What stands out at this site? A glutamate on one of the target's helices, with a phenylalanine right beside it and an aspartate a little further along. A binder here meets negative charge and greasy surface side by side, next to a strand and its loops.

What is the target? An integrase zinc-binding domain-containing protein from the fungus Austropuccinia psidii MF-1. The binder is a 66-residue minibinder. Everything said here about structure or binding is computed, and none of it has been measured.

Target sequence: MDKDFHILFQLLIKDCKDPSLSSKLDETCKNPYDEGRFHPLDGILYHRTKHTCVIALTDRALINTTLHEFHDSFAAGHLSEERTLERVKTCSWWPNWKKYVAEYCQNL

Starting binder, the first template: MNEKMVIILVRDIMKRNGYYPSDYKEGLRSRMKSPKKRKELVSVLEKNYSESTTKQLIRILKRIYQ

The two are predicted to dock like this:
């Protein structure tokens, strides 16, 4: 994940023209990259789908804060994985985010 | 992550680092306008996030509160 974001920043923000660089991306980043889903703006990397354009979370600590907010903001200690998935989907993106949500919910 | 989400996350991390409702009542707008309060905000973000993430968050907040 961190290696992939370094490559994406070089390709999209630093405008590095090394043609072999994109081939080094893990599948979870290469497929979105090839599909043109990443969009840089003012040094910030966004992930666009047909319905959303959201910030790509490139920092594990920020991902953890996001999960904490969405899971704990549901209170009562009985948050479903499905409800957390829905909230993450509408406001952020990172590689394998569904897996991260599942793991977060299981560890609680 | 839209602009509302950035505000929520930054408020949460400030609260968790001891910047309680009386400071929070000033809001992020006031903190971004005051060089001293902005320095405080940056310090909290740097303790919790990478330098590049902190720069991204501040850039977004600057856009919101120009």
């Amino acid at each position: 994940m961190d290696k992939d974001f370094h490559i994406l920043f070089q390709l999209l923000i630093k405008d590095c023209k090394d043609p072999s660089l994109s081939s080094k991306l893990d599948e979870t980043c290469k497929n979105p990259y090839d599909e043109g889903r990443f969009h840089p703006l003012d040094g910030i990397l966004y992930h666009r789908t047909k319905h959303t354009c959201v910030i790509a979370l490139t920092d594990r600590a920020l991902i953890n804060t996001t999960l904490h907010e969405f899971h704990d903001s549901f209170a009562a200690g009985h948050l479903s994985e499905e409800r957390t998935l829905e909230r993450v989907k509408t406001c952020s993106w990172w590689p394998n985010w569904k897996k991260y949500v599942a793991e977060y919910c299981q560890n609680l | 992550m839209n602009e509302k989400m950035v505000i929520i996350l930054v408020r949460d991390i400030m609260k968790r680092n001891g910047y309680y409702p009386s400071d929070y009542k000033e809001g992020l707008r006031s903190r971004m306008k005051s060089p001293k309060k902005r320095k405080e905000l940056v310090s909290v973000l740097e303790k919790n996030y990478s330098e590049s993430t902190t720069k991204q968050l501040i850039r977004i907040l600057k856009r919101i509160y120009q």

The glutamate is E69, its neighbors F70 and D72. Each trial below applies its swaps to the template, the best design so far.

## Trial 1: R16Y/T53I/I60Y

How would R16Y/T53I/I60Y change the binder's engagement with the target?

Prediction: It weakens engagement, so the template stays as it was. R16 is on the binder's first helix, T53 and I60 on its fourth. The model places neither the template nor the variant reliably against the target, so there are no dependable contacts to compare. The three swaps came together, and the loss can't be pinned on any one of them.

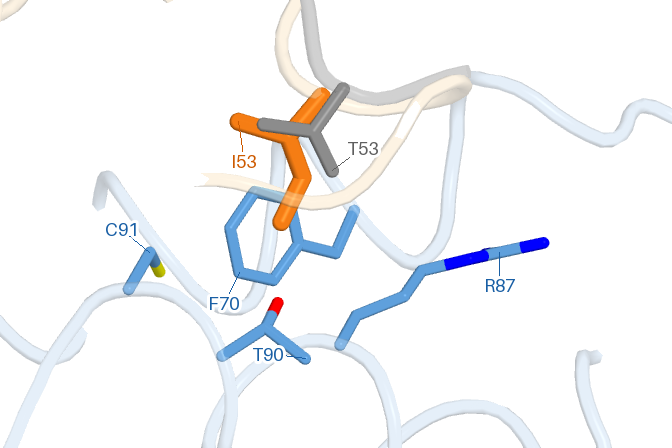
Close-up of T53I, with the old binder laid onto the new pose: the old side chain is gray, the new one orange, and target residues F70, R87, T90 and C91 are blue. Dashes in these pictures mark polar contacts in a single prediction; the description keeps to bonds found in a majority of the models.

## Trial 2: D23N/S34D/Y49F

Would you expect D23N/S34D/Y49F to loosen this binder's hold on the target?

Prediction: No, the hold is essentially unchanged, and the template stays. All three positions are in binder loops. D23N removes a negative charge, S34D adds one, and Y49F trades a tyrosine for a phenylalanine, which lacks the hydroxyl. With the binder's placement still unreliable, the model can't say what any of these side chains touches, and the flat result says little about how they would behave in a settled interface.

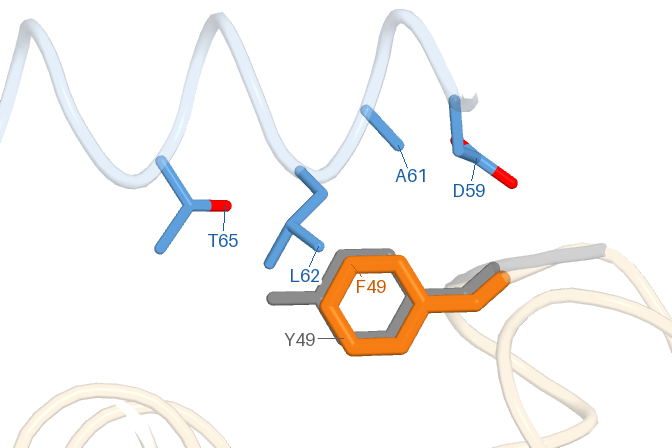
Close-up of Y49F, with target residues D59, A61, L62 and T65 drawn.

## Trial 3: Y65F

Had the designers chosen Y65F, would the binder have held onto the target more firmly?

Prediction: No, about as firmly as before, and the template carries on unaltered. Y65 is next to last in the chain, at the end of helix 4. The swap removes one hydroxyl and keeps the ring. There is still no trustworthy placement from which to read contacts.

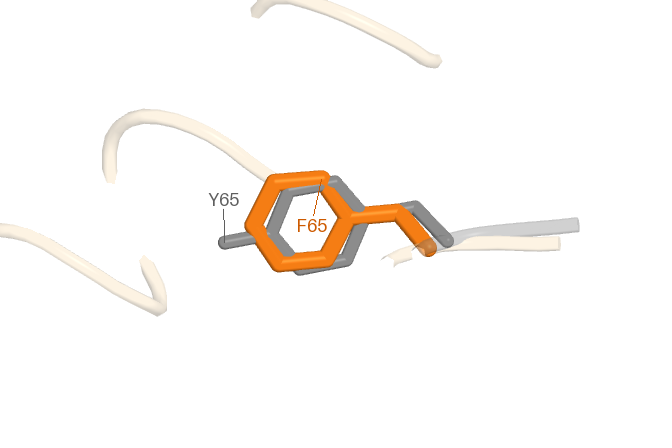
Close-up of Y65F, where no target residue is close enough to be drawn.

## Trial 4: S52E

Suppose someone swapped in S52E. Would that be an upgrade for binding?

Prediction: Yes, a plain upgrade, and E52 joins the template. Position 52 is on helix 4. The serine had no dependable contacts, but with glutamate the model settles on a placement it trusts. There, the binder's E52 hydrogen-bonds to the target's H6 and rests against the target's F9. A longer, charged side chain probably suits this polar histidine better than a short serine does. This swap was made alone, so the predicted gain belongs to it.

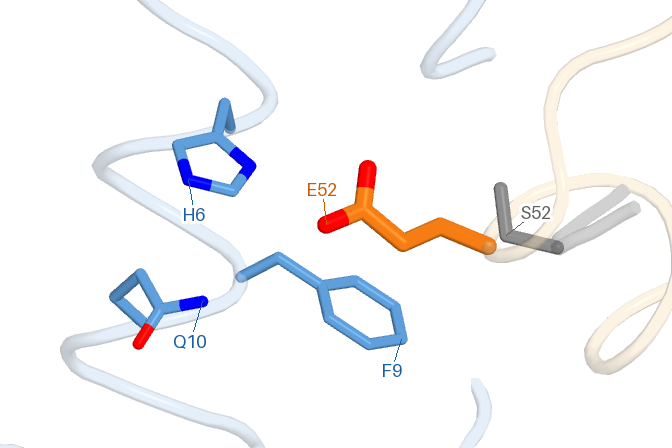
Close-up of S52E, with target residues H6, F9 and Q10 drawn.

## Trial 5: E52Y/L57M/R59Q

I would appreciate it if you could let me know whether the E52Y/L57M/R59Q substitution tends to improve or spoil binding to the target.

Prediction: It tends to spoil it, and by a large margin; the template keeps E52, L57 and R59. All three are on helix 4. In the template, E52 bonds to the target's H6, L57 covers L62, and R59 lies against G43. In the variant the model loses its reliable placement, so no replacement contacts can be read. Losing the charge at 52 may contribute, but the swaps aren't separated.

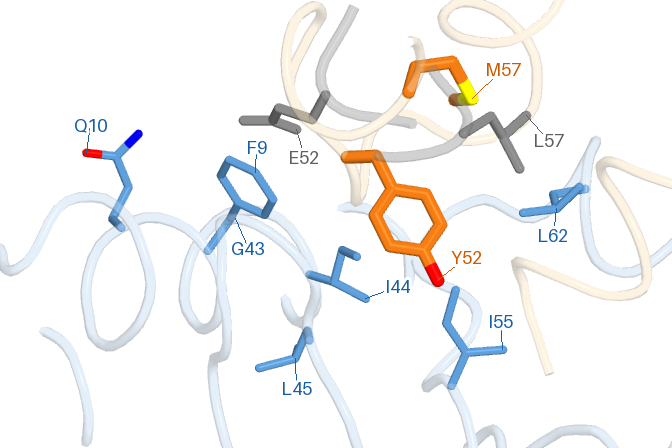
Close-up of E52Y and L57M, with the variant laid onto the earlier design's pose and target residues F9, Q10, G43, I44, L45, I55 and L62 drawn.

## Trial 6: L9M/Y49F/Q56Y

In a hypothetical where the template acquires L9M/Y49F/Q56Y, which direction would binding move?

Prediction: Upward, most likely, by a plain margin, and all three swaps are kept. On helix 1, L9 touches the target's T65, T66 and E69; M9 touches L62, T65 and E69. In the loop before helix 4, Y49 bonds to T65 and lies over A61 and L62; F49 gives up the bond but covers all three.

The largest change is on helix 4. Q56 meets only I44, while Y56 reaches F9, I44, I55, T58 and L62 and hydrogen-bonds to the backbone of L45 and A56. A big aromatic side chain that also carries a hydroxyl plausibly suits this mixed surface, though the trial doesn't show which swap earns the gain.

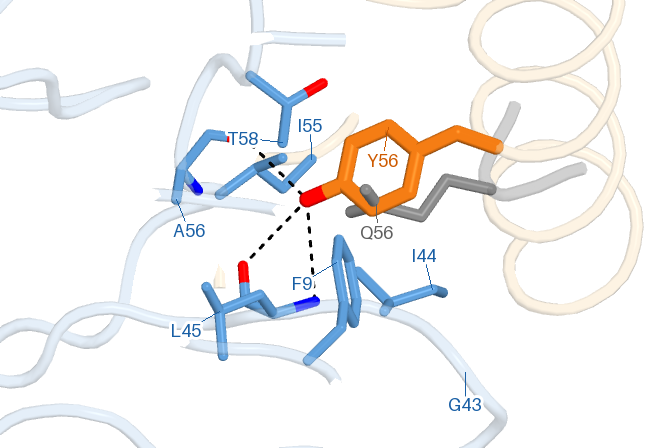
Close-up of Q56Y, with target residues F9, G43, I44, L45, I55, A56 and T58 drawn.

## Trial 7: E3W/K4E/D12R

How would E3W/K4E/D12R change the binder's engagement with the target?

Prediction: It strengthens engagement plainly, and all three swaps enter the template. They are all on helix 1. D12 sits near the target's E69, negative facing negative; R12 forms a salt bridge with E69, bonds to its backbone, and also touches D72 and S73. K4 has no lasting contact, whereas E4 pairs with the target's R87 and lies against F70. W3 keeps E3's contact with I55 but loses its hydrogen bond to Y46.

Matching opposite charges is the likeliest reason for the predicted gain, but the three swaps were judged only as a set.

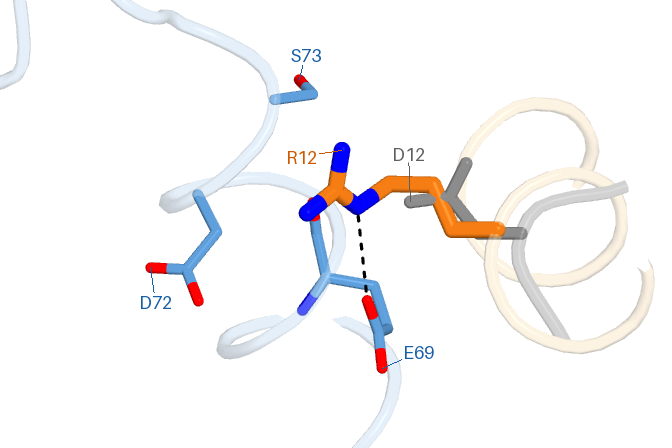
Close-up of D12R, with target residues E69, D72 and S73 drawn.

## Trial 8: M5W/T53K/I60Q

Would you expect M5W/T53K/I60Q to loosen this binder's hold on the target?

Prediction: Yes, it loosens greatly, and the template is left alone. On helix 1, M5 nestles among the target's T66, F70, V88 and C91. On helix 4, T53 bonds to D59 and touches L62, while I60 covers I44 and I55. With the swaps in, the reliable placement disappears. Putting polar glutamine against greasy I44 and I55 is a likely cost, but the blame can't be divided among the three.

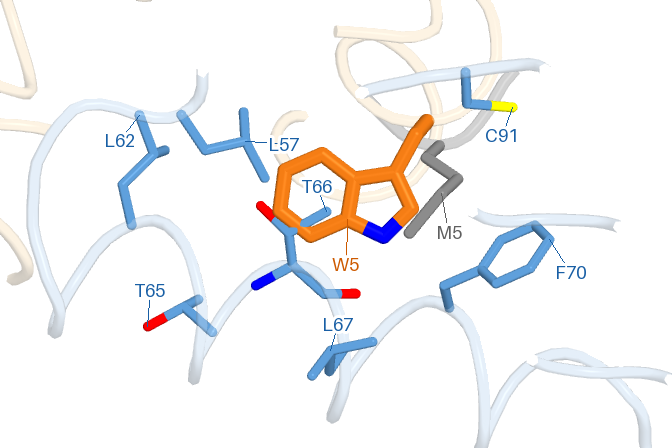
Close-up of M5W, with the variant laid onto the earlier design's pose and target residues L57, L62, T65, T66, L67, F70 and C91 drawn.

## Trial 9: M9F

Had the designers chosen M9F, would the binder have held onto the target more firmly?

Prediction: No, far less firmly, so M9 stays in the template. On helix 1, the methionine touches the target's T65, T66 and E69; the binder's F9 keeps T65 and E69 but loses T66. Nearby, E4 loses both F70 and its salt bridge with R87, and M5 loses V88. New contacts from E52 to H6 and from T53 to D59 don't make up for this. The rigid ring may simply fit less well than flexible methionine. This is a single swap, so the predicted loss is its own.

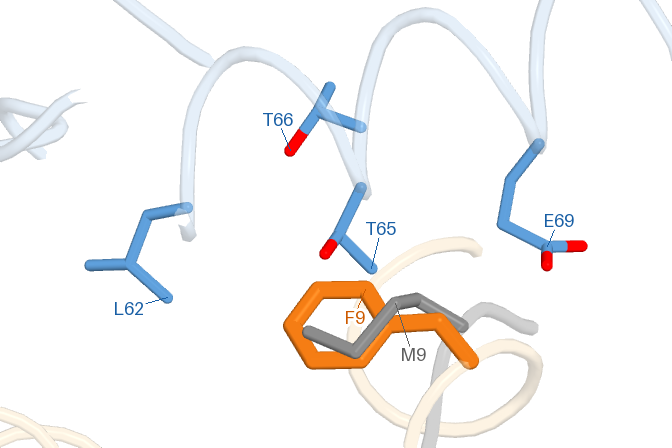
Close-up of M9F, with target residues L62, T65, T66 and E69 drawn.

## Trial 10: N2L

Suppose someone swapped in N2L. Would that be an upgrade for binding?

Prediction: No, a large downgrade, and the template keeps N2. This residue is in the loop leading into helix 1, against the target's T90 and C91. L2 keeps C91, gives up T90, and moves onto V54 and I55. Meanwhile the binder's M1 loses Y46, C53 and V54. The greasy leucine seems to claim surface that M1 was using, so one contact is bought with others.

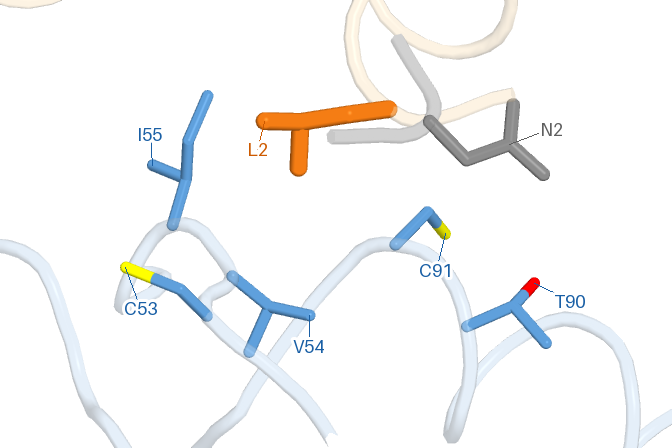
Close-up of N2L, with target residues C53, V54, I55, T90 and C91 drawn.

## Trial 11: M1L/V6L

I would appreciate it if you could let me know whether the M1L/V6L substitution tends to improve or spoil binding to the target.

Prediction: It tends to spoil it, by a plain margin, and the template is unchanged. L1, in the loop at the start of the chain, touches the same target residues as M1: Y46, C53 and V54. On helix 1, V6 only grazes I55, and L6 meets it more fully. By contacts alone this should be no worse, so they don't explain the result.

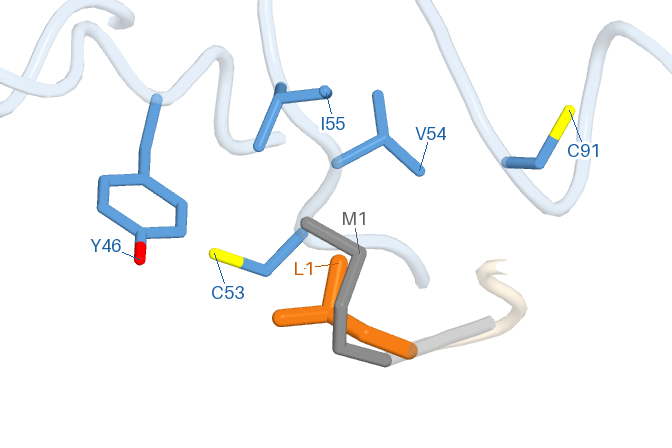
Close-up of M1L, with target residues Y46, C53, V54, I55 and C91 drawn.

## Trial 12: L57Y

In a hypothetical where the template acquires L57Y, which direction would binding move?

Prediction: Downward, most likely, and a long way; the template keeps L57. This helix 4 leucine lies against the target's L62. Y57 keeps that contact and adds hydrogen bonds to T58 and to the backbone of T58 and D59, which looks like a gain. On helix 1, however, M5 loses V88 and M9 exchanges T66 and E69 for L62. The bulkier tyrosine may disturb how the helices settle, at a cost its new bonds don't repay.

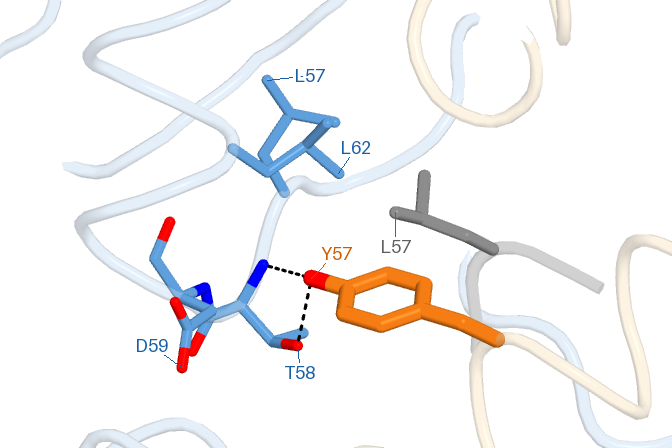
Close-up of L57Y, with target residues L57, T58, D59 and L62 drawn.

## Trial 13: R16K/L57I

How would R16K/L57I change the binder's engagement with the target?

Prediction: It strengthens engagement plainly, and both swaps go into the template. On helix 1, K16 keeps R16's salt bridge with the target's E69, as expected when one positive charge replaces another. On helix 4, I57 still covers L62. The one new contact is R12's salt bridge with D72, in addition to the one with E69. That may help, but the trial can't say which swap matters.

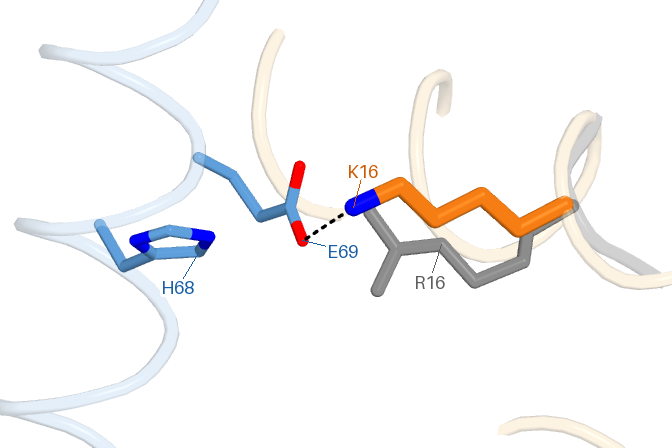
Close-up of R16K, with target residues H68 and E69 drawn.

## Trial 14: V6I/Y24L

Would you expect V6I/Y24L to loosen this binder's hold on the target?

Prediction: No, the hold is about the same, and the template stays. I6, on helix 1, meets the target's I55 more fully than V6 does. Position 24, in a loop, has no lasting contact with the target as tyrosine or as leucine. A little more greasy contact at I55 evidently isn't enough to shift the prediction.

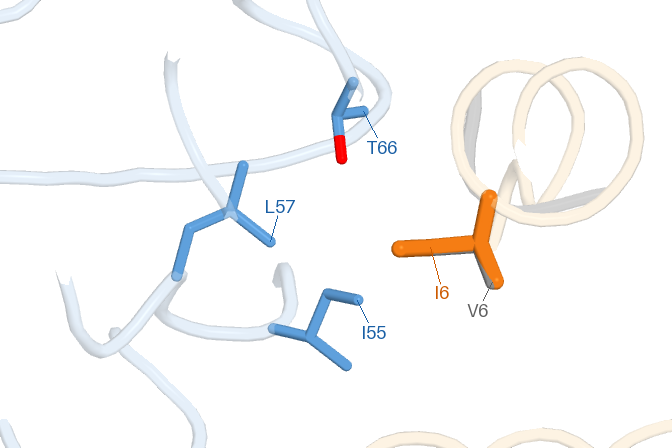
Close-up of V6I, with target residues I55, L57 and T66 drawn.

## Trial 15: R12N/E52L/I57E

Had the designers chosen R12N/E52L/I57E, would the binder have held onto the target more firmly?

Prediction: No, far less firmly, and the template is retained. R12 pairs with the target's E69 and D72. E52 bonds to H6 and to the backbone of the target's M1. I57 covers L62. The swaps remove charge at the first two positions and set a charge against greasy L62 at the third, and the reliable placement is lost. Each change plausibly hurts, but their shares are unknown.

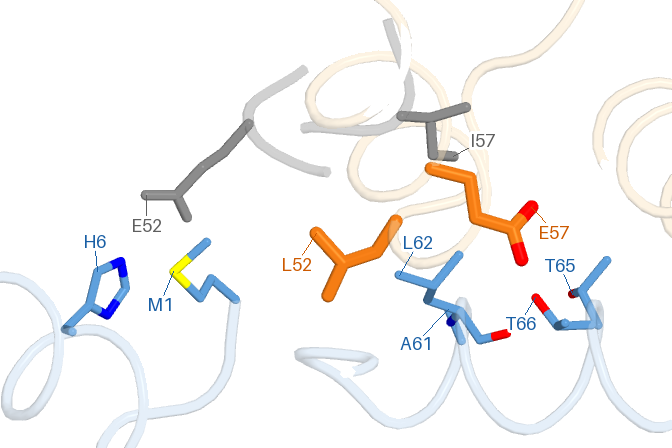
Close-up of E52L and I57E, with the variant laid onto the earlier design's pose and target residues M1, H6, A61, L62, T65 and T66 drawn.

## Trial 16: P21V/R29K

Suppose someone swapped in P21V/R29K. Would that be an upgrade for binding?

Prediction: No, more of a wash, and the template stands. P21 is in a loop and R29 on helix 2, and neither has lasting contact with the target before or after. A flat result is unsurprising for positions away from the interface.

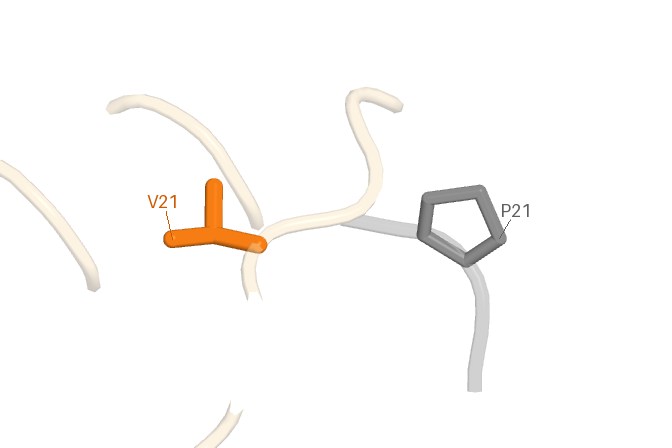
Close-up of P21V, with the old binder laid onto the new pose and no target residue close enough to be drawn.

## Where it ends

Which design is the overall best? The template from trial 13, predicted to be far better than the start.

Final binder: MNWEMVIIMVRRIMKKNGYYPSDYKEGLRSRMKSPKKRKELVSVLEKNFSEETTKYIIRILKRIYQ

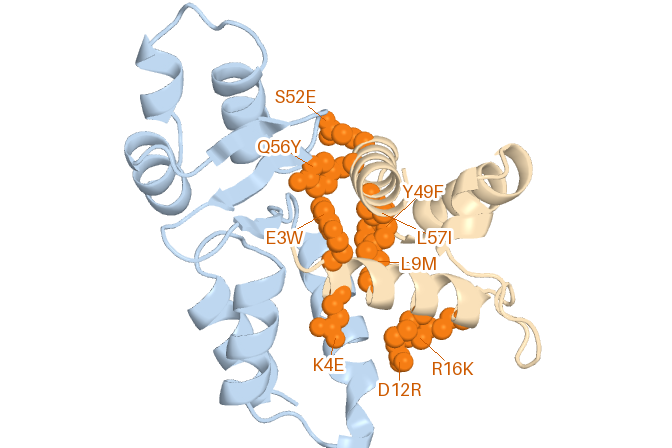
The whole final complex, with the target pale blue, the binder pale orange, and the side chains that differ from the start shown as orange spheres.

## What this target wants

Which positions carry the interface? Helix 1, helix 4 and the loops just before them. On helix 1, the predictions favor positive charge facing E69 and D72: arginine at 12, and arginine or lysine at 16. They also favor glutamate at 4, facing R87, though the swaps that brought in R12 and E4 arrived together.

Where does greasy surface matter? M5 sits among T66, L67, F70, V88 and C91, and M9 lies along T65, T66 and E69. Phenylalanine at 9 is clearly disfavored; tryptophan at 5 appears only in a losing set. On helix 4, I60 covers I44 and I55, while position 57 wants a compact greasy side chain against L62. Leucine and isoleucine both serve there, tyrosine does not, and glutamate is doubtful.

What about the polar spots? Glutamate at 52, facing H6, is the best supported choice, since it helped on its own. Tyrosine at 56 and phenylalanine at 49 came in with a winning set, so their separate worth is unproven. Asparagine at 2 is favored over leucine.

What should a designer avoid? The predictions warn against negative charge near E69, polar or charged groups against L62, I44 and I55, and extra bulk where the fit is already close. They also suggest not judging a swap by its new contacts alone: L57Y gains hydrogen bonds and still falls far behind.